Researcher: A phenylalanine sits amid a long helical stretch of our target, the ZAD domain-containing protein from Cellia, with leucines and arginines around it.

The target sequence is: MSTAAMDVEARNAGRDTRCRLCLKKIEIAQTAGIDLLENQDINRLLLDVYRVEVLQTDEGPTMICVPCYSLLVHYYKLRIRCLSLRKNFRLNQSVLLAQINAFRGKN

The starting design, an 88-residue minibinder, is: MEELAKEIEEIKSDEDSDDEEVLKEVLKAYMKVLEKMFKDLDDDDDDDDDEKKEFKNELRQQISLLKQMLSEGIDDSILDKLAKILKN

Computed backbone of the complex, before any changes:
């Protein structure tokens, strides 16, 4: 027979139930955490925002809690907004440069 | 952005305007666009990565130069400096 206490400790030692970002324990309920190994799109988002990639072979946590996921999405949206503003900035620079060149050509 | 281009077209529709006065109004419109962008960046959050810091610095540099041009006058030297910055 397997000794449940030793088996539980071995399984717990091999699986970290904390959030990768805040290190708080994640509730066992399915809606309390996001498994990054099962959600590669969110794992990719983590890499884009924080430059961290979570792999099967990692020794630490492989999940994130819902509050940290919400923050991750929030920062990703801010990053996309910043990139959009920078594109508009470059377009406006091109427009102004054309006006400067036209002015100098006439004068 | 289409709004800046439309604003410039409205400024230029006054065919009696001096070329330098037209350019000054275009520079003012452009500076207002940059000031709004800077405010939007500054209000987003406190997460200033290197790219955001560089973007904010570019905006500061151009706004400062535009203020100088509008207060001290427009000559070839300062126009050349601005044009070099805009080509970057």
């Amino acid at each position: 027979m397997s000794t449940a206490a030793m088996d539980v400790e071995a399984r717990n030692a091999g699986r970290d139930t904390r959030c990768r970002l805040c290190l708080k324990k994640i509730e066992i309920a399915q809606t309390a955490g996001i498994d990054l190994l099962e959600n590669q799109d969110i794992n990719r988002l983590l890499l884009d925002v924080y430059r961290v990639e979570v792999l099967q072979t990692d020794e630490g946590p492989t999940m994130i809690c819902v509050p940290c996921y919400s923050l991750l999405v929030h920062y990703y949206k801010l990053r996309i907004r910043c990139l959009s503003l920078r594109k508009n900035f470059r377009l406006n620079q091109s427009v102004l440069l054309a006006q400067i060149n036209a002015f100098r050509g006439k004068n | 952005m289409e709004e800046l281009a439309k604003e410039i077209e409205e400024i230029k529709s006054d065919e009696d305007s001096d070329d330098e006065e037209v350019l000054k109004e275009v520079l003012k419109a452009y500076m207002k666009v940059l000031e709004k962008m800077f405010k939007d960046l500054d209000d987003d959050d406190d997460d200033d990565d290197d790219e955001k810091k560089e973007f904010k610095n570019e905006l500061r540099q151009q706004i400062s130069l535009l203020k100088q041009m509008l207060s001290e006058g427009i000559d070839d030297s300062i126009l050349d400096k601005l044009a070099k910055i805009l080509k970057n």

Modeller: That is the target's F89, which the binder's second and third helices both touch. Every structure here, and every rise, fall or unchanged result, is a computational estimate rather than a measurement. Replacements are always in the binder, and the residues they contact are the target's. Each mutant is compared with the parent sequence, the best design so far.

Researcher: Take L4Q/D44E/F55Y. L4 in helix 1 touches N92 and V95, loop residue D44 meets L78 and R81, and F55 in helix 3 rests on L85, R86 and F89.

Modeller: Predicted affinity falls sharply, and no reliable bound arrangement emerges. Adding polar groups at two hydrophobic contacts may be responsible, but the replacements cannot be separated.

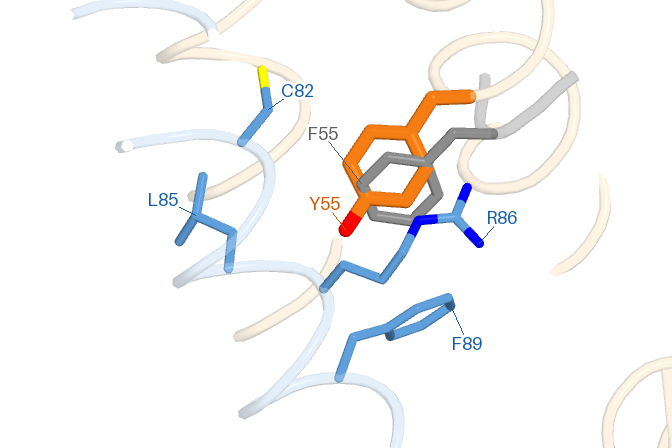
F55Y is shown with target C82, L85, R86 and F89, with the old side chain gray, the new one orange and target residues blue. Here and below, any dashes link polar atoms that lie close in one sampled model; a bond that most other predictions lack is treated as absent in the text.

Researcher: What about L34A/M37Y/D76E? In helix 2, L34 touches F89, and M37 touches N88 and F89. D76 in helix 4 grazes R104.

Modeller: Predicted affinity rises, making this the parent sequence. A34 still touches F89, Y37 lies against L85 and F89, and E76 forms a salt bridge with R104. The binder's Y30 and V33 also reach F89. Alanine may make room for closer packing, though the credit belongs to the set.

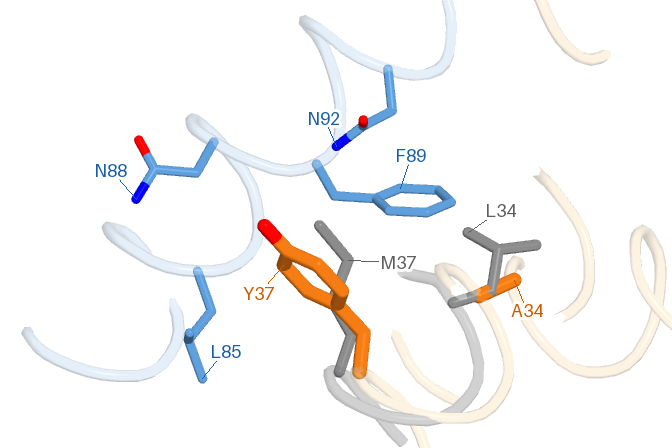
M37Y and L34A appear with target L85, N88, F89 and N92.

Researcher: And M1Q/Q62R/D80E? M1 has no steady partner, Q62 in helix 3 hydrogen-bonds to Q93, and D80 in helix 4 pairs with R104.

Modeller: There is a steep fall in predicted affinity, with no dependable pose. Perhaps R62 is repelled by the target's arginines.

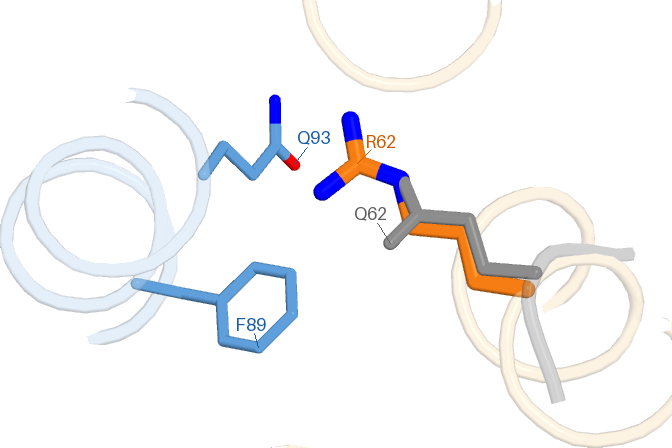
Q62R, overlaid on the parent's pose, is shown with target F89 and Q93.

Researcher: How about E51D/F55L/E76D? E51 in helix 3 touches R79, L83 and R86; F55 covers C82, L85, R86 and F89; E76 pairs with R104.

Modeller: Predicted affinity falls a long way. Both aspartates form salt bridges, D51 now with R79, but L55 misses C82 and L85. Leucine probably fills this space less well than the ring.

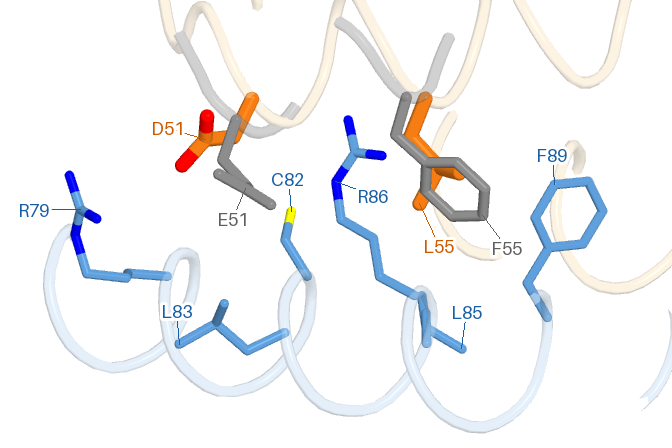
F55L and E51D appear with target R79, C82, L83, L85, R86 and F89.

Researcher: Consider V26A/F55E/E58I. V26 in helix 2 touches Q99, F55 spans C82 to F89, and E58 in helix 3 pairs with R86.

Modeller: Predicted affinity falls. A26 only brushes L96, I58 has no steady partner, and E55 pairs with R86. That bridge apparently cannot offset the lost packing.

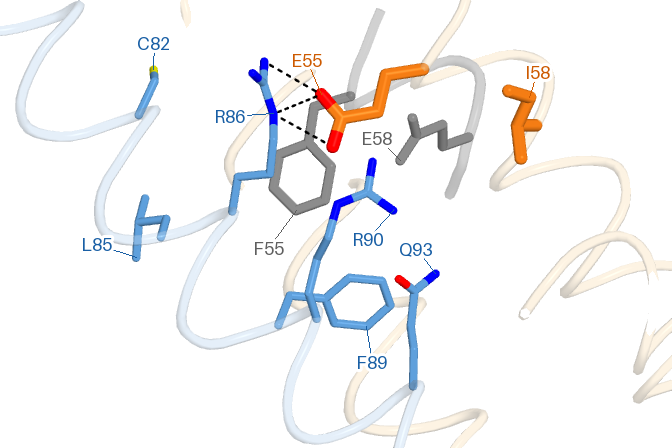
F55E and E58I are shown with target C82, L85, R86, F89, R90 and Q93.

Researcher: What of L23Q/Y37P/E76D? L23 in helix 2 touches F103, Y37 lies on L85 and F89, and E76 pairs with R104.

Modeller: The pose shifts and predicted affinity falls heavily. Q23 retains F103, but P37 loses steady contact and D76 scarcely reaches R104. Proline lacks the backbone hydrogen a helix needs, so it may distort helix 2.

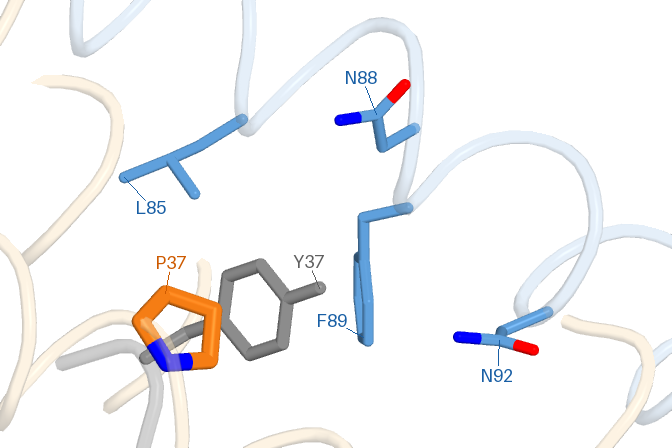
Y37P appears with target L85, N88, F89 and N92.

Researcher: Take I8T/Y30M/E54D. I8 in helix 1 touches Q99, Y30 in helix 2 covers F89, N92, Q93 and L96, and E54 in helix 3 pairs with R86.

Modeller: A large fall in predicted affinity follows, and the binder cannot be placed reliably. Flexible methionine may substitute poorly for a broad ring, although the other replacements could contribute.

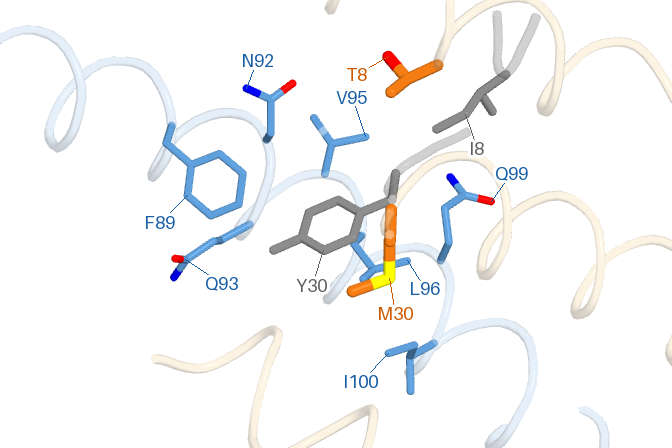
Y30M and I8T, overlaid on the parent's pose, appear with target F89, N92, Q93, L96 and Q99.

Researcher: And Y30F/S64A/E76D? Y30 covers that same patch, S64 in helix 3 has no steady partner, and E76 pairs with R104.

Modeller: Predicted affinity is about level, so the parent sequence stays. F30 keeps the tyrosine's contacts, D76 keeps the bridge, and A64 remains uninvolved. The tyrosine hydroxyl seems dispensable.

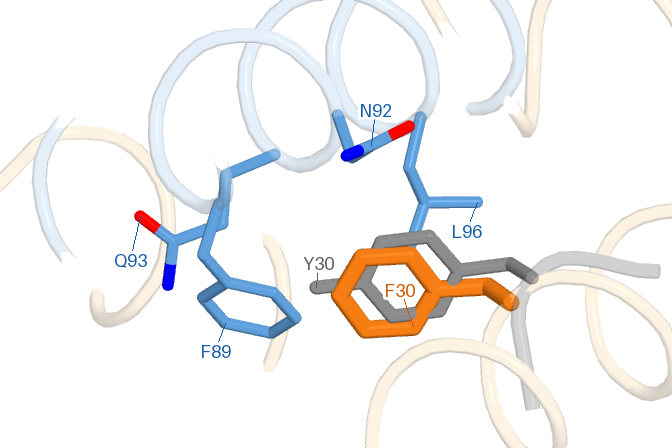
Y30F is shown with target F89, N92, Q93 and L96.

Researcher: What about E2T/Y30F/D46F? E2, near the chain's start, has no steady partner, Y30 spans F89 to L96, and loop residue D46 touches Y75 and L78.

Modeller: Here predicted affinity rises, and all three replacements enter the parent sequence. T2 touches L91, F30 holds the same patch, and F46 reaches V49, Y75, L78 and R79. A ring plausibly suits that largely hydrophobic surface better than a carboxylate. Since Y30F appeared in a neutral mutant, the other two are likelier sources of the gain.

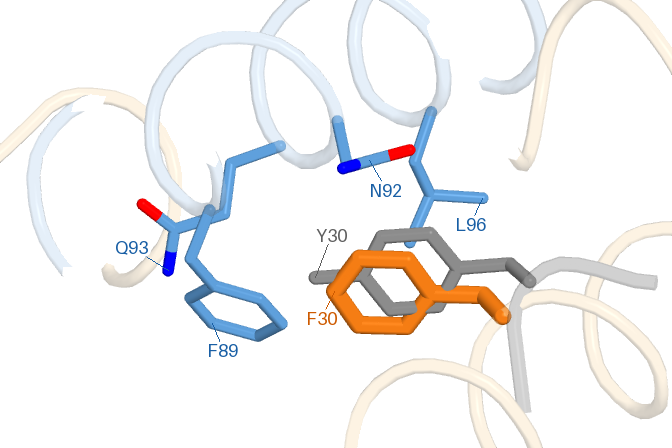
Y30F appears with target F89, N92, Q93 and L96.

Researcher: Consider E20D/F46L/E58D. E20 in helix 2 touches F103, F46 covers V49, Y75, L78 and R79, and E58 bridges R86 and R90.

Modeller: Predicted affinity falls. D20 retains F103, but L46 touches only H74 and Y75, and D58 loses R90. The smaller side chains probably lack the reach.

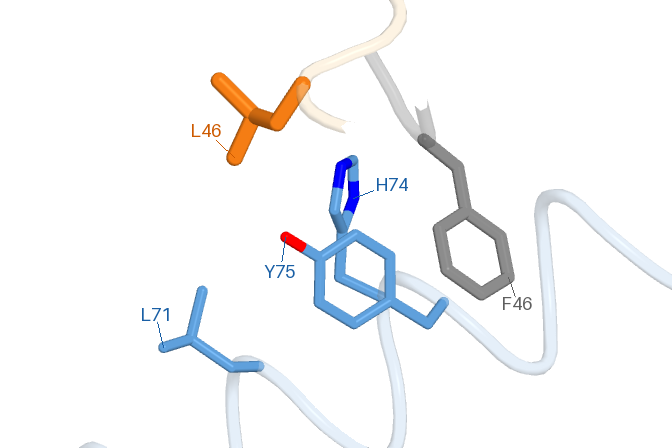
F46L, with the parent overlaid on the new pose, is shown with target L71, H74 and Y75.

Researcher: How about F30L/Y37R/Q62A? F30 spans F89 to L96, Y37 touches L85, N88 and F89, and Q62 hydrogen-bonds to Q93.

Modeller: Predicted affinity falls steeply, leaving no trustworthy pose. Removing both rings beside F89 may undo the central packing.

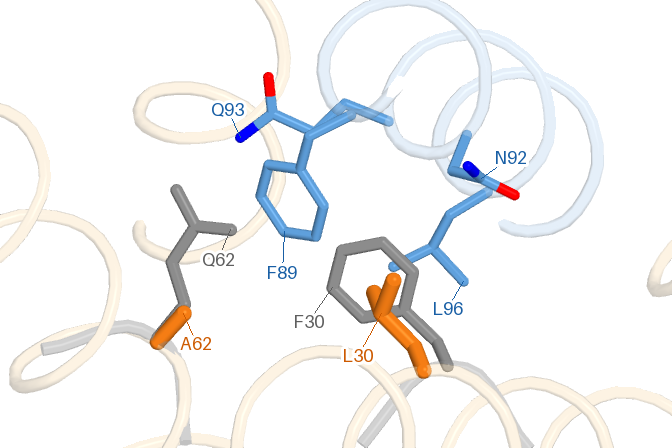
F30L and Q62A, overlaid on the parent's pose, appear with target F89, N92, Q93 and L96.

Researcher: And L27K/F30L/E58Q? L27 in helix 2 grazes L96, F30 covers F89 to L96, and E58 bridges R86 and R90.

Modeller: Again the fall in predicted affinity is large and the placement uncertain. F30L is common to both mutants, which suggests the ring matters, but lysine beside L96 or the lost negative charge could also hurt.

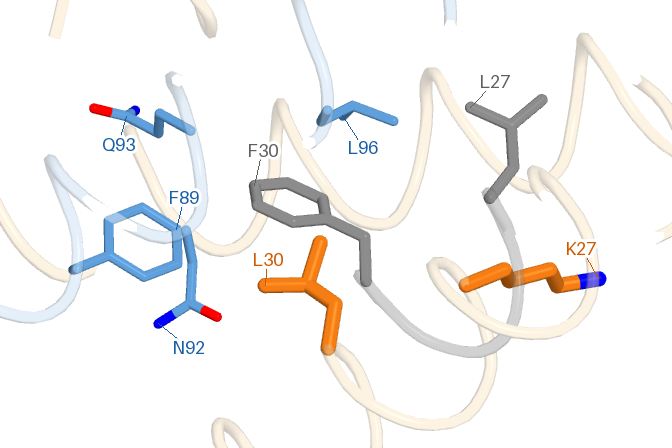
F30L and L27K, overlaid on the parent's pose, appear with target F89, N92, Q93 and L96.

Researcher: Take L27I/E54Y/D80W. L27 grazes L96, while E54 and D80 pair with R86 and R104 respectively.

Modeller: Predicted affinity falls. I27 and Y54 have no steady partners, and W80 rests against R104 with no salt bridge. These arginines seem to prefer acids to rings.

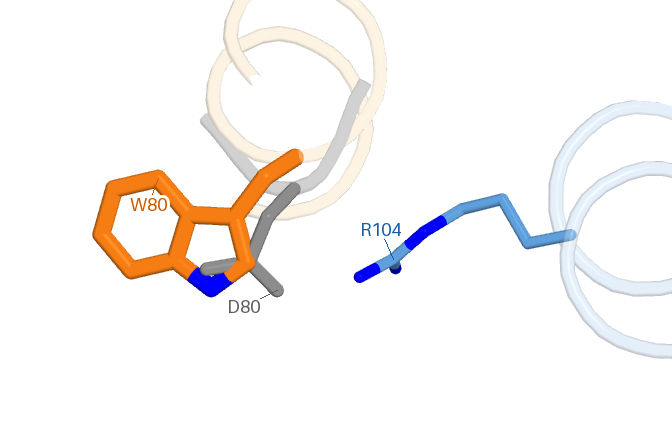
D80W is shown with target R104.

Researcher: What of E20Y/D40E/E58R? E20 touches F103, D40 in helix 2 pairs with R81, and E58 bridges R86 and R90.

Modeller: This brings a sharp fall in predicted affinity. Y20 only skims F103, E40 touches L85 instead of R81, and R58 finds no steady partner. Reversing the charge beside the target's arginines probably adds repulsion to the lost bridges.

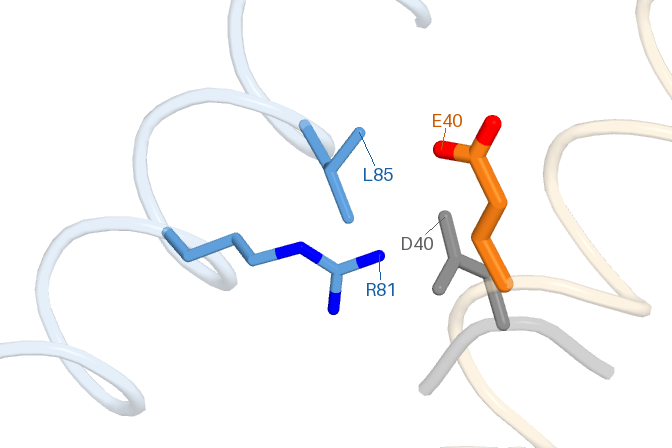
D40E appears with target R81 and L85.

Researcher: Consider E51D/E58N/Q62N, all in helix 3. E51 touches R79, L83 and R86, E58 bridges R86 and R90, and Q62 hydrogen-bonds to Q93.

Modeller: Predicted affinity falls. D51 pairs with R79 and hydrogen-bonds to R86 through the backbone, N58 loses steady contact, and N62 hardly reaches Q93. The binder's E54 also releases R86, so lost charge pairing there is a likely cause.

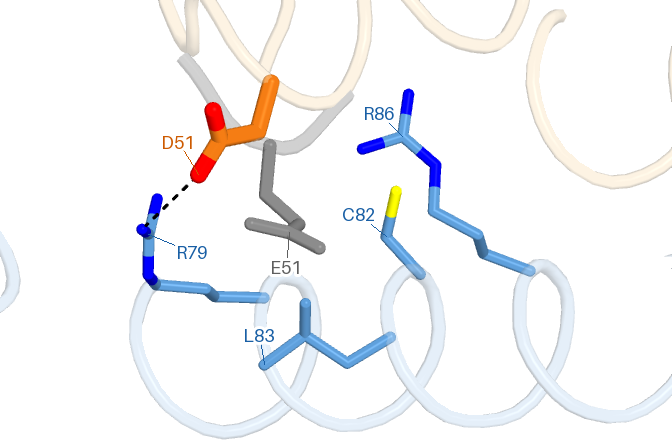
E51D is shown with target R79, C82, L83 and R86.

Researcher: And V33T/Q62N/E76N? V33 in helix 2 touches F89, Q62 hydrogen-bonds to Q93, and E76 pairs with R104.

Modeller: Predicted affinity is essentially unchanged, and the parent sequence stays. T33 brushes N92, N62 settles against F89, and N76 barely reaches R104. The lost hydrogen bond and salt bridge may be minor, or offset by new packing elsewhere.

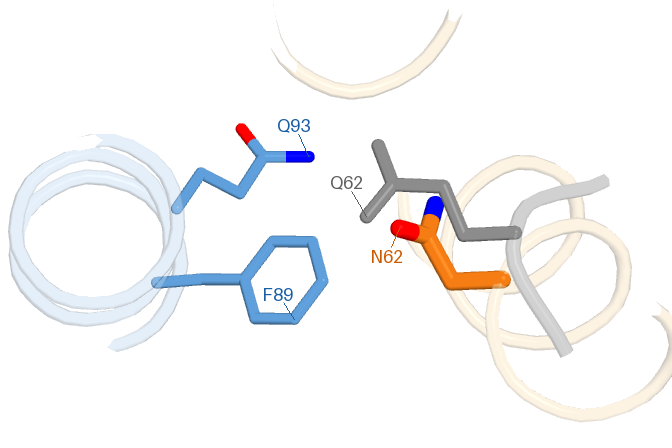
Q62N appears with target F89 and Q93.

Researcher: Which design comes out best, and what does this target want?

Modeller: The best carries E2T/Y30F/L34A/M37Y/D46F/D76E, with higher predicted affinity than the start and a confidently modelled interface.

Its sequence is: MTELAKEIEEIKSDEDSDDEEVLKEVLKAFMKVAEKYFKDLDDDDFDDDDEKKEFKNELRQQISLLKQMLSEGIDESILDKLAKILKN

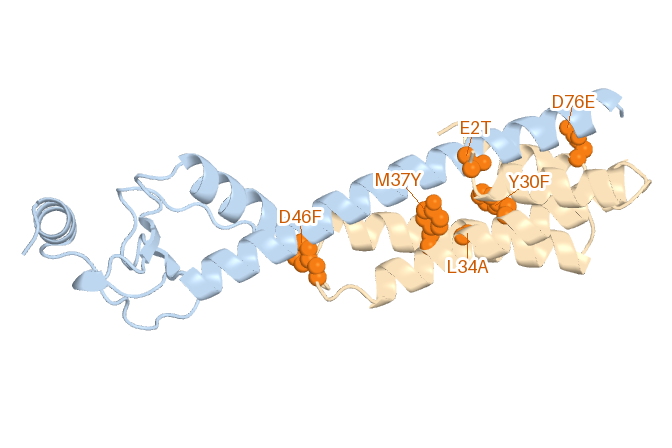
The final complex shows the target in pale blue, the binder in pale orange and side chains differing from the start as orange spheres.

The predictions favor aromatic rings at binder positions 30, 37 and 55 around the target's F89, with alanine fitting at 34, and phenylalanine at 46 against the target's Y75 and L78. Farther along, the binder's L4, L23, L79, L82 and L86 cover the target's surface from N92 to R104.

They also favor acids facing the target's arginines: D40 for R81, E51 and E54 for R86, E58 for R86 and R90, and D80 for R104. Binder positions 33, 62 and 76 tolerate some change.

Because replacements came in groups, each preference is an inference. The predictions argue against trading those rings for smaller or charged side chains, putting proline in helix 2, shortening or neutralizing the binder's E58, and placing positive charge opposite the target's arginines.